# Mutating an antibody Fv against a Bacillales HTH cro/C1-type protein

The starting design is an antibody Fv modelled against an HTH cro/C1-type domain-containing protein from Bacillales, where it lies across a helical face and an adjoining loop. Every structure and binding outcome here comes from computation rather than experiment.

Target sequence: MKQEFHTQLRLLREERNMSLEDLSLKTRVGAGKLEQYEAGTEVPSVQTILKLSNALEVPASNLLDGLQVSS

Starting design: VH: QVQLQQSGPRLVRPSQTLSLTCAISGDSVSGSVIFLSWIRQSPSRGLEWLGRTLLRDPPINKYAVSVESRITVNPDTSRNQFTLQLNSVTPEDTALYYCARREVPLDPTGTRGYWGQGTLVTVSS VL: QSALTQPASVSGSPGQSITISCTGTSSDVGSSYEFHWYQQHPDKAPKVLLYEDSYRASGVSSRFSGSKSGNTASLTISGLQAEDQADYHCQSTSIIEADVFGGGTKLTVL

Backbone model:
């Protein structure tokens, strides 16, 4: 699935019935930061993307694909 | 340990293309995100980042605005190397050129970075 | 132009602690950017000291430590030694944006 990063992150989290707080606990990333990532106002670091892919149980490429969608 | 070995010409004439190769040897850790970069250094500009490739299919490339119309970084995983091409060079491109590789695993304490020895390239008639 | 500002020079005596600052805008330092620190002796390639603000590279003395607060990344060298005399560079990086190097800091050990 080729979605923009912020959209893809939200879809993956919601598909797993996770709140922002649930994902925050699992990744140790602040819920406010996660909200910014899902809003598309910030792009996380590579280390944070690795934490997200691990917590959502998807390959990192699934999130990285969203960084290549033409804008 | 990974090592980076640089090769390429030391003298390039104005308007030509500067081509440098960075050969990668040694054992790397699988599962890491890999960044490949070119940097140059001169007394007047210090360290200047030229471009970065996040190694994947397709790659994610970013180039410095100052060179983006002239630069290409090409990974070649089958030969364990990556290349820099800088078109239409001028004397202002004279610098010490470095290649660099960064391996980023999930555990940040396992991050590793490597730089080549540098190649001094002179652009002159 | 996004630039990282470092002091041009710092000095200290053996045994002292010194701190080198690296200051940028919120888009360079205080956001989702990662900061690396490099040591460069004369006629040598830069060597990584710290990754991701504070993680020491393999083989780097625990005398080197790093931190980030607001728009400023900091490298601290404790127990200063003569071999620490070198140039020190900071770099900001991200996954999709351009990387930026600071102008470098010359450390003199008195």
């Amino acid at each position: 699935m080729k979605q923009e990063f912020h959209t893809q992150l939200r879809l993956l989290r919601e598909e797993r019935n996770m709140s922002l707080e649930d994902l925050s606990l699992k990744t140790r990333v602040g819920a406010g930061k996660l909200e910014q990532y899902e809003a598309g106002t910030e792009v996380p670091s590579v280390q944070t993307i690795l934490k997200l892919s691990n917590a959502l149980e998807v390959p990192a490429s699934n999130l990285l694909d969203g960084l290549q969608v033409s804008s | 340990q990974v090592q980076l070995q640089q090769s390429g010409p030391r003298l390039v004439r104005p308007s030509q293309t500067l081509s440098l190769t960075c050969a990668i040897s040694g054992d790397s850790v699988s599962g890491s995100v890999i960044f490949l970069s070119w940097i140059r250094q001169s007394p007047s500009r210090g360290l200047e980042w030229l471009g970065r490739t996040l190694l994947r299919d397709p790659p994610i490339n970013k180039y410095a605005v100052s060179v983006e119309s002239r630069i290409t970084v090409n990974p070649d995983t089958s030969r364990n190397q990556f290349t820099l091409q800088l078109n239409s060079v001028t004397p202002e491109d004279t610098a010490l050129y470095y290649c660099a590789r960064r391996e980023v695993p999930l555990d940040p304490t396992g991050t590793r970075g490597y730089w080549g020895q540098g190649t001094l390239v002179t652009v002159s008639s | 132009q996004s630039a990282l500002t470092q002091p041009a020079s710092v000095s200290g005596s053996p045994g002292q602690s010194i701190t080198i600052s690296c200051t940028g805008t919120s888009s360079d330092v205080g956001s989702s950017y990662e900061f690396h620190w490099y040591q460069q002796h004369p006629d040598k390639a830069p060597k990584v000291l710290l990754y991701e603000d504070s993680y020491r590279a393999s083989g780097v003395s625990s005398r080197f430590s790093g931190s980030k607060s607001g728009n400023t990344a900091s490298l601290t060298i404790s127990g200063l030694q003569a071999e620490d005399q070198a140039d020190y560079h900071c770099q900001s990086t991200s996954i999709i944006e351009a990387d930026v190097f600071g102008g470098g800091t010359k450390l003199t050990v008195l």

Binder residues are marked HC (heavy chain) or LC (light chain), and unmarked numbered residues belong to the target. Numbering is sequential along each chain.

HC Val33, HC Phe35 and LC Ile95 gather around the target's Val46, in a hydrophobic patch that includes Leu50, Leu64 and Leu67. CDR-H2 meets Leu64, Asp65 and Gln68, CDR-H3 covers Gln47, Leu50 and Asn54, and CDR-L1 follows the loop from Val43 to Ser45. Each trial mutates the best design so far, called the baseline.

## Trial 1: glycine in place of HC Pro58

As I read the prediction, glycine in place of HC Pro58 is a large loss for binding. The proline rests against Gln68 and hydrogen-bonds to it through the backbone, whereas the variant cannot be placed reliably. Proline restricts a backbone and glycine frees it, so CDR-H2 may lose a useful shape.

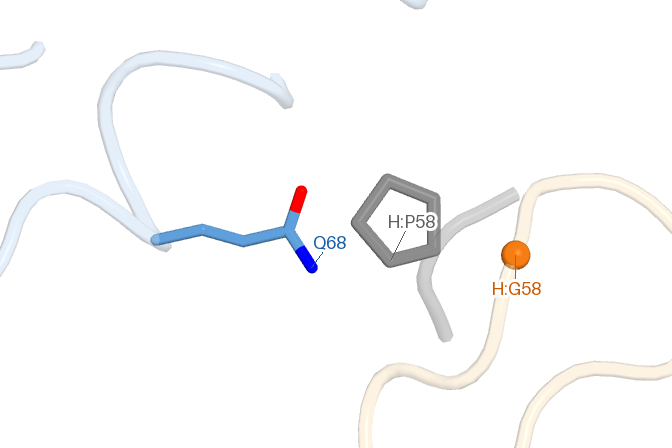
Glycine (orange) in place of HC Pro58 (gray), overlaid on the earlier pose beside target Gln68 (blue). These views use one predicted model apiece and draw its polar contacts as dashes; a bond that most other predictions lack is treated as absent in the text.

## Trial 2: valine in place of LC Glu52, tyrosine in place of LC Ile95

The valine and tyrosine pair seems to hurt predicted binding badly. LC Glu52 only grazes Gln47, while LC Ile95 sits against Val46 and Leu67. No dependable pose emerges for the variant. A rigid aromatic ring might crowd the patch, but the two mutations cannot be judged separately.

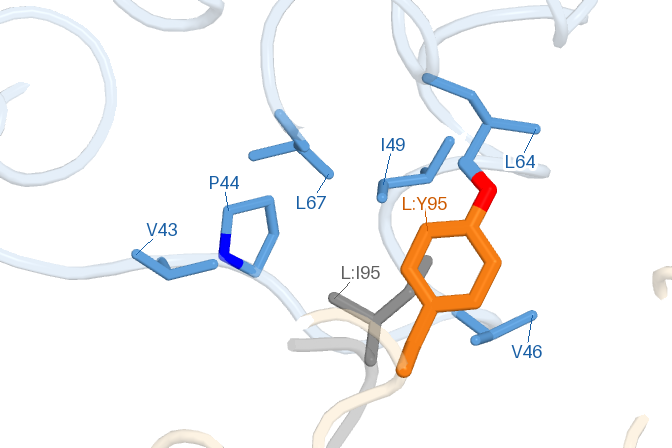
Tyrosine in place of LC Ile95, with target Val46, Ile49 and Leu67.

## Trial 3: tryptophan in place of HC Val33, aspartate in place of LC Ser31

Versus the baseline, this double mutant is predicted to bind far worse. HC Val33 fits against Val46 and Leu50, and LC Ser31 brushes Glu42. With the new pose uncertain, crowding by tryptophan and repulsion between aspartate and Glu42 both remain possible causes.

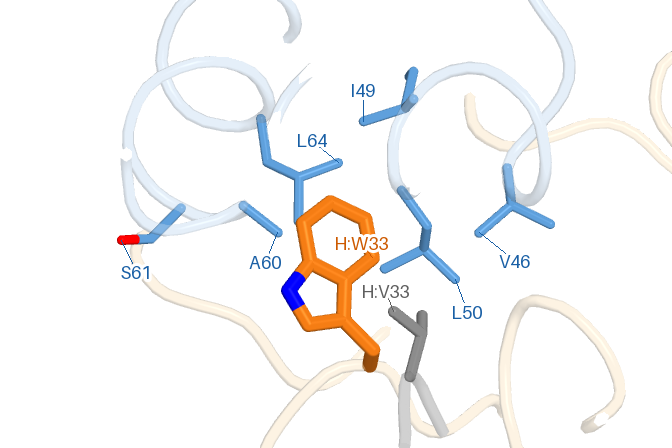
Tryptophan in place of HC Val33, overlaid on the earlier pose with target Val46, Leu50 and Leu64.

## Trial 4: valine in place of HC Arg56

On this prediction, valine in place of HC Arg56 would make binding weaker. Arginine lies against Leu64, forms a salt bridge with Asp65 and hydrogen-bonds to Gln68. Valine touches Ser61 and Leu64 but gives up both polar interactions, which probably explains the cost. Elsewhere, HC Val33 gains Leu64, while CDR-L1 loses packing against Pro44 and Ser45.

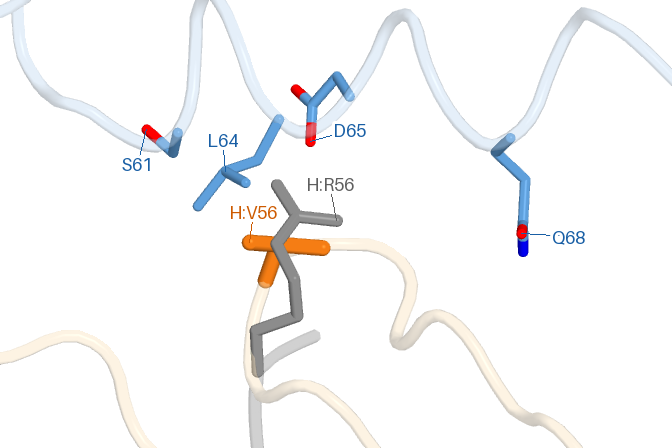
Valine in place of HC Arg56, with target Ser61, Leu64, Asp65 and Gln68.

## Trial 5: tyrosine in place of HC Pro58, leucine in place of HC Ile60

The way I see it, these mutations together are a large loss for modelled binding. Both original residues lean on Gln68, and the variant finds no convincing position. Losing proline's stiffness or moving isoleucine's branch could each disturb this loop.

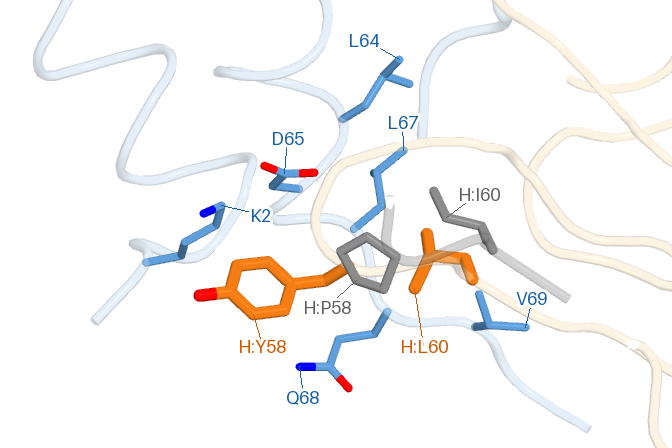
Tyrosine and leucine in place of HC Pro58 and HC Ile60, with target Leu64, Asp65 and Gln68.

## Trial 6: lysine in place of HC Arg56

The change to lysine seems to help predicted binding. Lysine keeps arginine's packing against Leu64, its salt bridge to Asp65 and its hydrogen bond to Gln68, while LC Ser32 slips off Pro44. Keeping the positive charge plausibly makes the swap tolerable, but the contacts do not explain the gain. HC Lys56 joins the baseline.

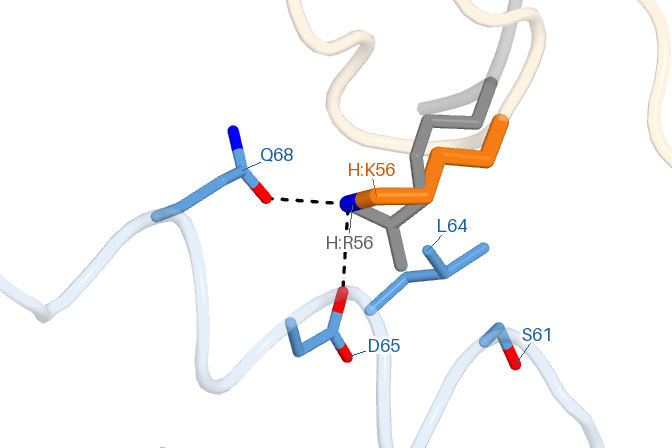
Lysine in place of HC Arg56, with target Leu64, Asp65 and Gln68.

## Trial 7: aspartate in place of HC Leu106

Versus the new baseline, the aspartate variant is expected to bind worse. Leucine spans Leu50, Lys51 and Asn54, whereas aspartate keeps only Leu50. An acid near Lys51 may look attractive, but no salt bridge appears. This stretch of helix seems to prefer nonpolar cover.

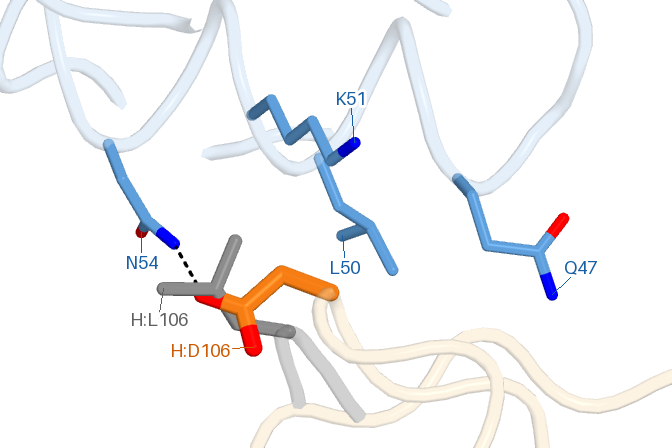
Aspartate in place of HC Leu106, with target Leu50, Lys51 and Asn54.

## Trial 8: aspartate in place of LC Ile95

On this prediction, aspartate in place of LC Ile95 would make binding much weaker. Isoleucine nestles against Val46 and Leu67, and the variant has no trustworthy pose. Burying a carboxylate there would likely strip away its water without supplying a polar partner.

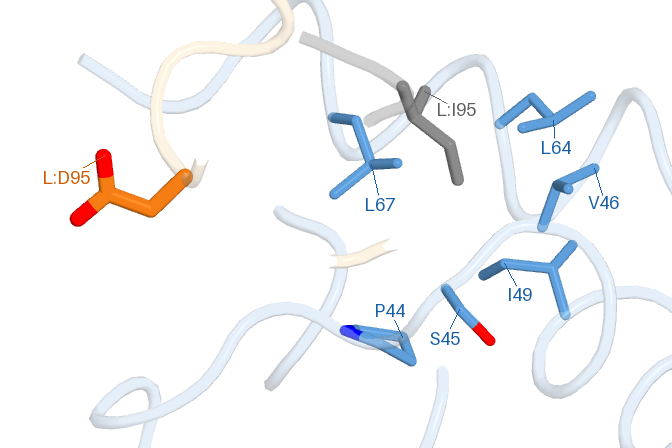
Aspartate in place of LC Ile95, overlaid on the earlier pose with target Val46, Ile49 and Leu67.

## Trial 9: valine in place of HC Leu106

I read valine in place of HC Leu106 as a loss for predicted binding. One carbon shorter, it only skims Leu50 and Asn54 and misses Lys51, all of which leucine covers. Hydrophobicity apparently needs enough reach to be useful here.

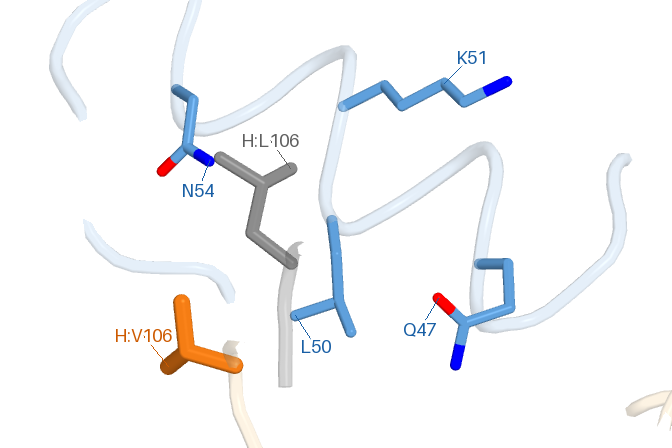
Valine in place of HC Leu106, with target Leu50, Lys51 and Asn54.

## Trial 10: glutamate in place of HC Arg102, phenylalanine in place of HC Leu106

This paired change seems to hurt computed binding severely. Phenylalanine retains leucine's partners, Leu50, Lys51 and Asn54, and glutamate loses only arginine's faint touch on Val46. Those contacts do not explain so large a drop. The charge reversal or the bulkier ring might unsettle CDR-H3.

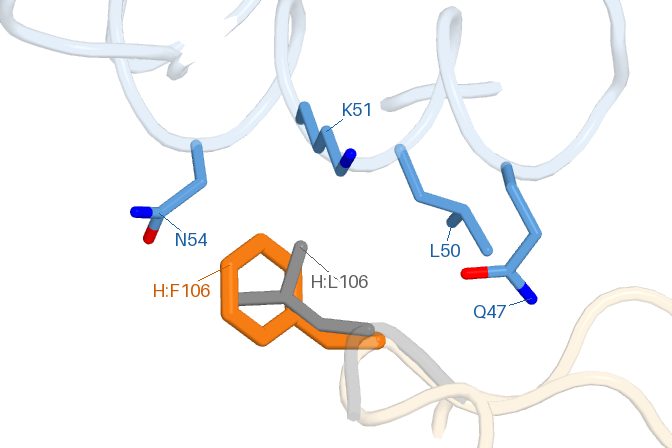
Phenylalanine in place of HC Leu106, with target Leu50, Lys51 and Asn54.

## Trial 11: asparagine in place of LC Ser32

Versus the baseline, the asparagine variant is predicted to bind about equally well. Serine lightly touches Val43 and Ser45. Asparagine does the same and brushes Glu42, while LC Ile95 picks up Ile49. One loosely engaged polar residue seems as good as the other, and the serine stays.

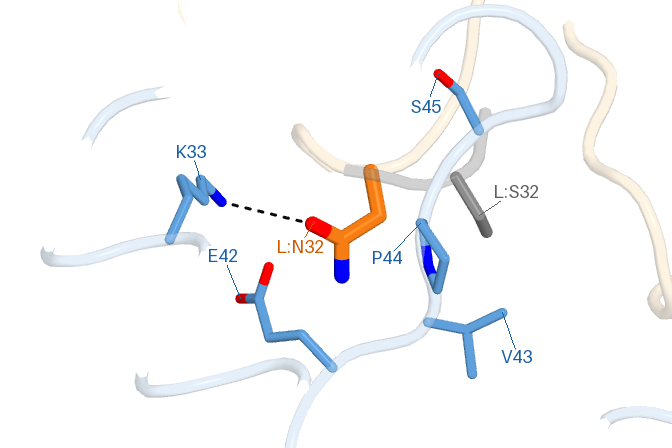
Asparagine in place of LC Ser32, with target Glu42, Val43 and Ser45.

## Trial 12: phenylalanine in place of HC Arg102

On this prediction, phenylalanine in place of HC Arg102 would make binding weaker. Arginine only just reaches Val46, and phenylalanine makes no lasting target contact, though HC Ile60 gains Leu64. The contacts say little about the loss, so arginine may act indirectly, perhaps by supporting the loop.

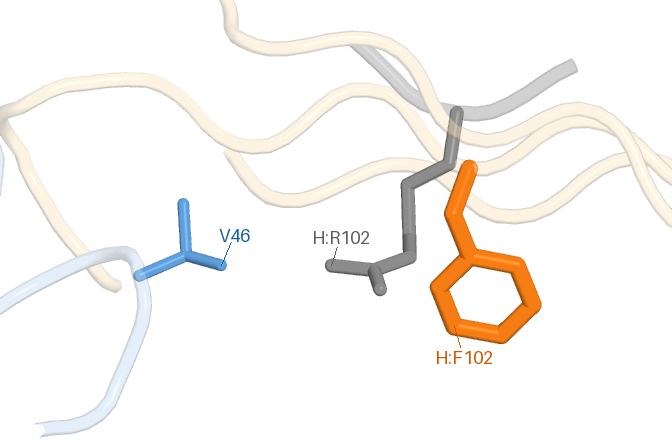
Phenylalanine in place of HC Arg102, with target Val46.

## Trial 13: alanine in place of HC Ser32, valine in place of LC Ser32

The way I see it, this pair is a gain for predicted binding. Neither serine nor alanine at HC position 32 holds a target contact. LC Val32, however, replaces serine's glancing touches with packing against Glu42 and Pro44, and both it and LC Gly30 form backbone-to-backbone hydrogen bonds with Val43.

Valine favors an extended backbone, which may help the loops pair up, although its effect is not isolated from the alanine's. Both mutations carry forward.

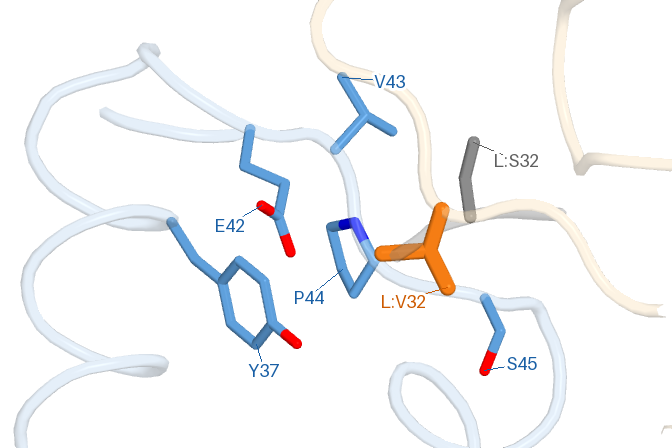
Valine in place of LC Ser32, with target Glu42, Val43 and Pro44.

## Trial 14: methionine in place of LC Ile95

The change to methionine seems to help modelled binding. It keeps isoleucine's contacts with Val46 and Leu67 and adds Ser45 and Ile49. Meanwhile, HC Val33 gains Leu64 and LC Ile96 releases Leu67. A long, flexible, nonpolar side chain probably follows this surface more closely. LC Met95 enters the baseline.

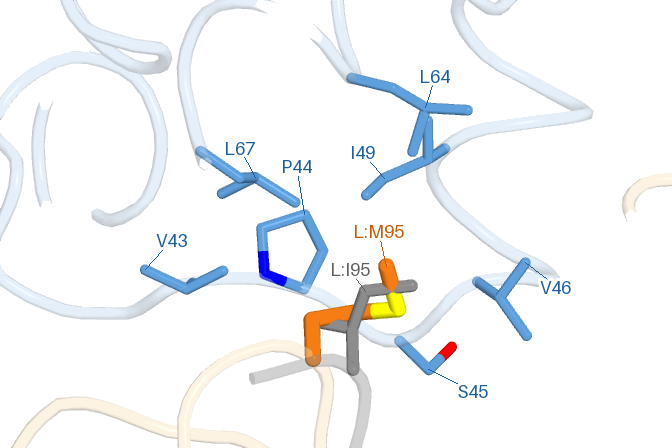
Methionine in place of LC Ile95, with target Ser45, Val46, Ile49 and Leu67.

## Trial 15: glutamate in place of HC Ile60

Versus that baseline, the glutamate variant is predicted to bind far worse. Isoleucine rests on Gln68, and after the mutation the complex cannot be modelled with confidence. Glutamate removes nonpolar surface and may bring negative charge too near Asp65.

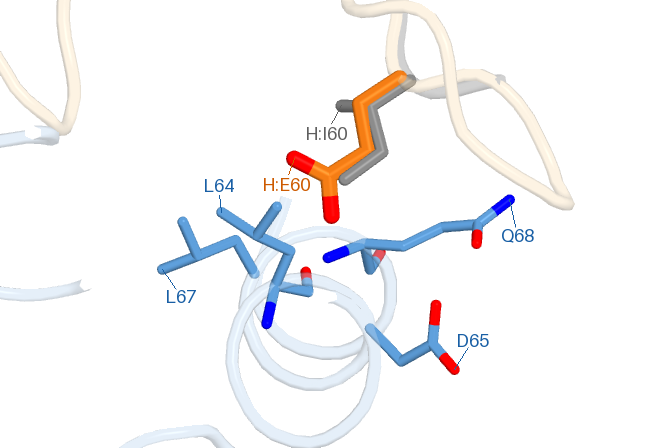
Glutamate in place of HC Ile60, overlaid on the earlier pose with target Asp65 and Gln68.

## Trial 16: serine in place of HC Ile60, asparagine in place of HC Val104

On this prediction, these two mutations would make binding much weaker. HC Ile60 meets Gln68, and HC Val104 lies against Val46 and Gln47. The variant's placement is unresolved. Both mutations trade nonpolar packing for a polar group, so either could be responsible.

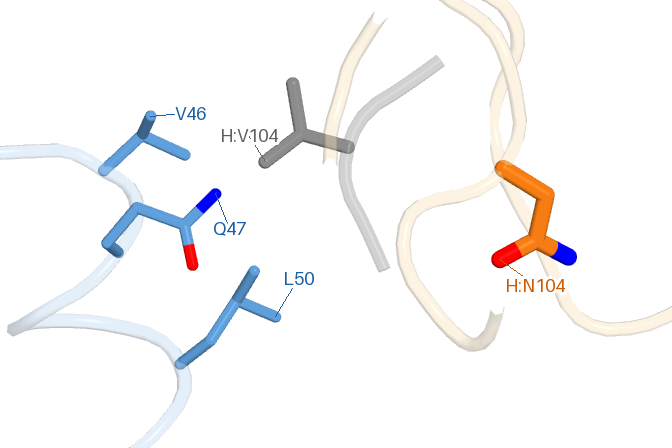
Asparagine in place of HC Val104, overlaid on the earlier pose with target Val46, Gln47 and Leu50.

## Trial 17: leucine in place of HC Lys56

I take leucine in place of HC Lys56 to be a loss for predicted binding. Leucine still touches Leu64 but loses lysine's packing and salt bridge with Asp65, and HC Leu54 comes away from Leu64. As with valine earlier, nonpolar contact seems unable to replace the charge pair.

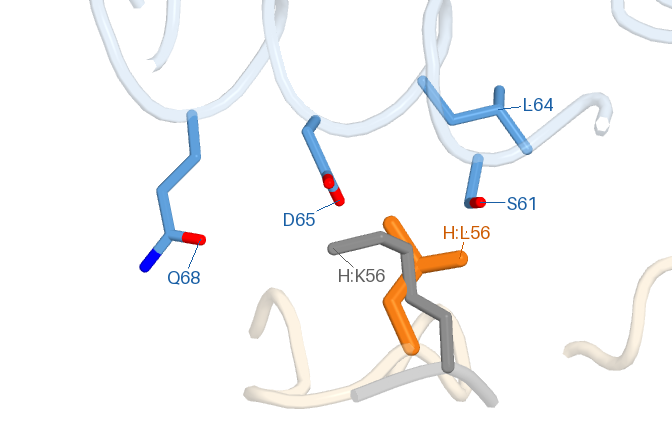
Leucine in place of HC Lys56, with target Leu64, Asp65 and Gln68.

## The resulting design

The best design is the one from trial 14, with alanine in place of HC Ser32, lysine in place of HC Arg56, valine in place of LC Ser32 and methionine in place of LC Ile95. Its predicted binding is far better than the starting design's, and its interface is modelled confidently.

Final design: VH: QVQLQQSGPRLVRPSQTLSLTCAISGDSVSGAVIFLSWIRQSPSRGLEWLGRTLLKDPPINKYAVSVESRITVNPDTSRNQFTLQLNSVTPEDTALYYCARREVPLDPTGTRGYWGQGTLVTVSS VL: QSALTQPASVSGSPGQSITISCTGTSSDVGSVYEFHWYQQHPDKAPKVLLYEDSYRASGVSSRFSGSKSGNTASLTISGLQAEDQADYHCQSTSMIEADVFGGGTKLTVL

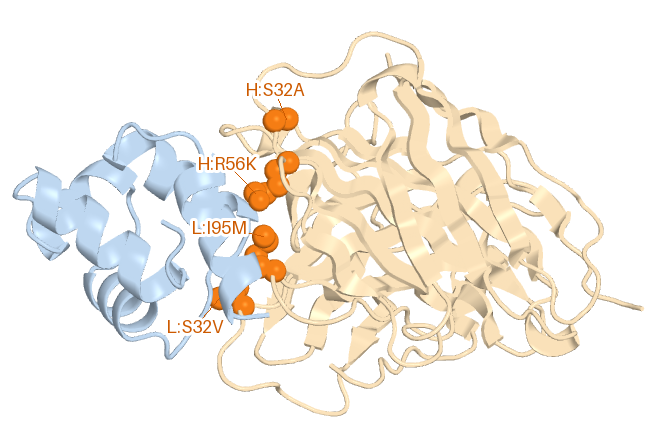
The final complex, with the target pale blue, the binder pale orange and side chains that differ from the start as orange spheres.

## What this target wants from a binder

The predictions favor well-fitted nonpolar cover around Val46, supplied by HC Val33, HC Phe35, HC Val104 and a flexible LC Met95 that extends to Ile49 and Leu67. At HC position 106, they favor leucine's reach across Leu50, Lys51 and Asn54.

Around that core, they favor a positive charge at HC position 56 facing Asp65, with lysine ahead of arginine, and nonpolar HC Ile60 against Gln68. LC Val32, tested only alongside HC Ala32, provides packing and backbone pairing along the Val43 loop. HC Pro58 and HC Arg102 appear worth keeping, perhaps for loop shape.

The predictions argue against acids at HC positions 60 and 106 or LC position 95, a shorter side chain at HC position 106, and nonpolar residues at HC position 56. Large aromatics at HC positions 33, 58 and 106 or LC position 95 also deserve caution, though each fares poorly in a variant that carries a second mutation.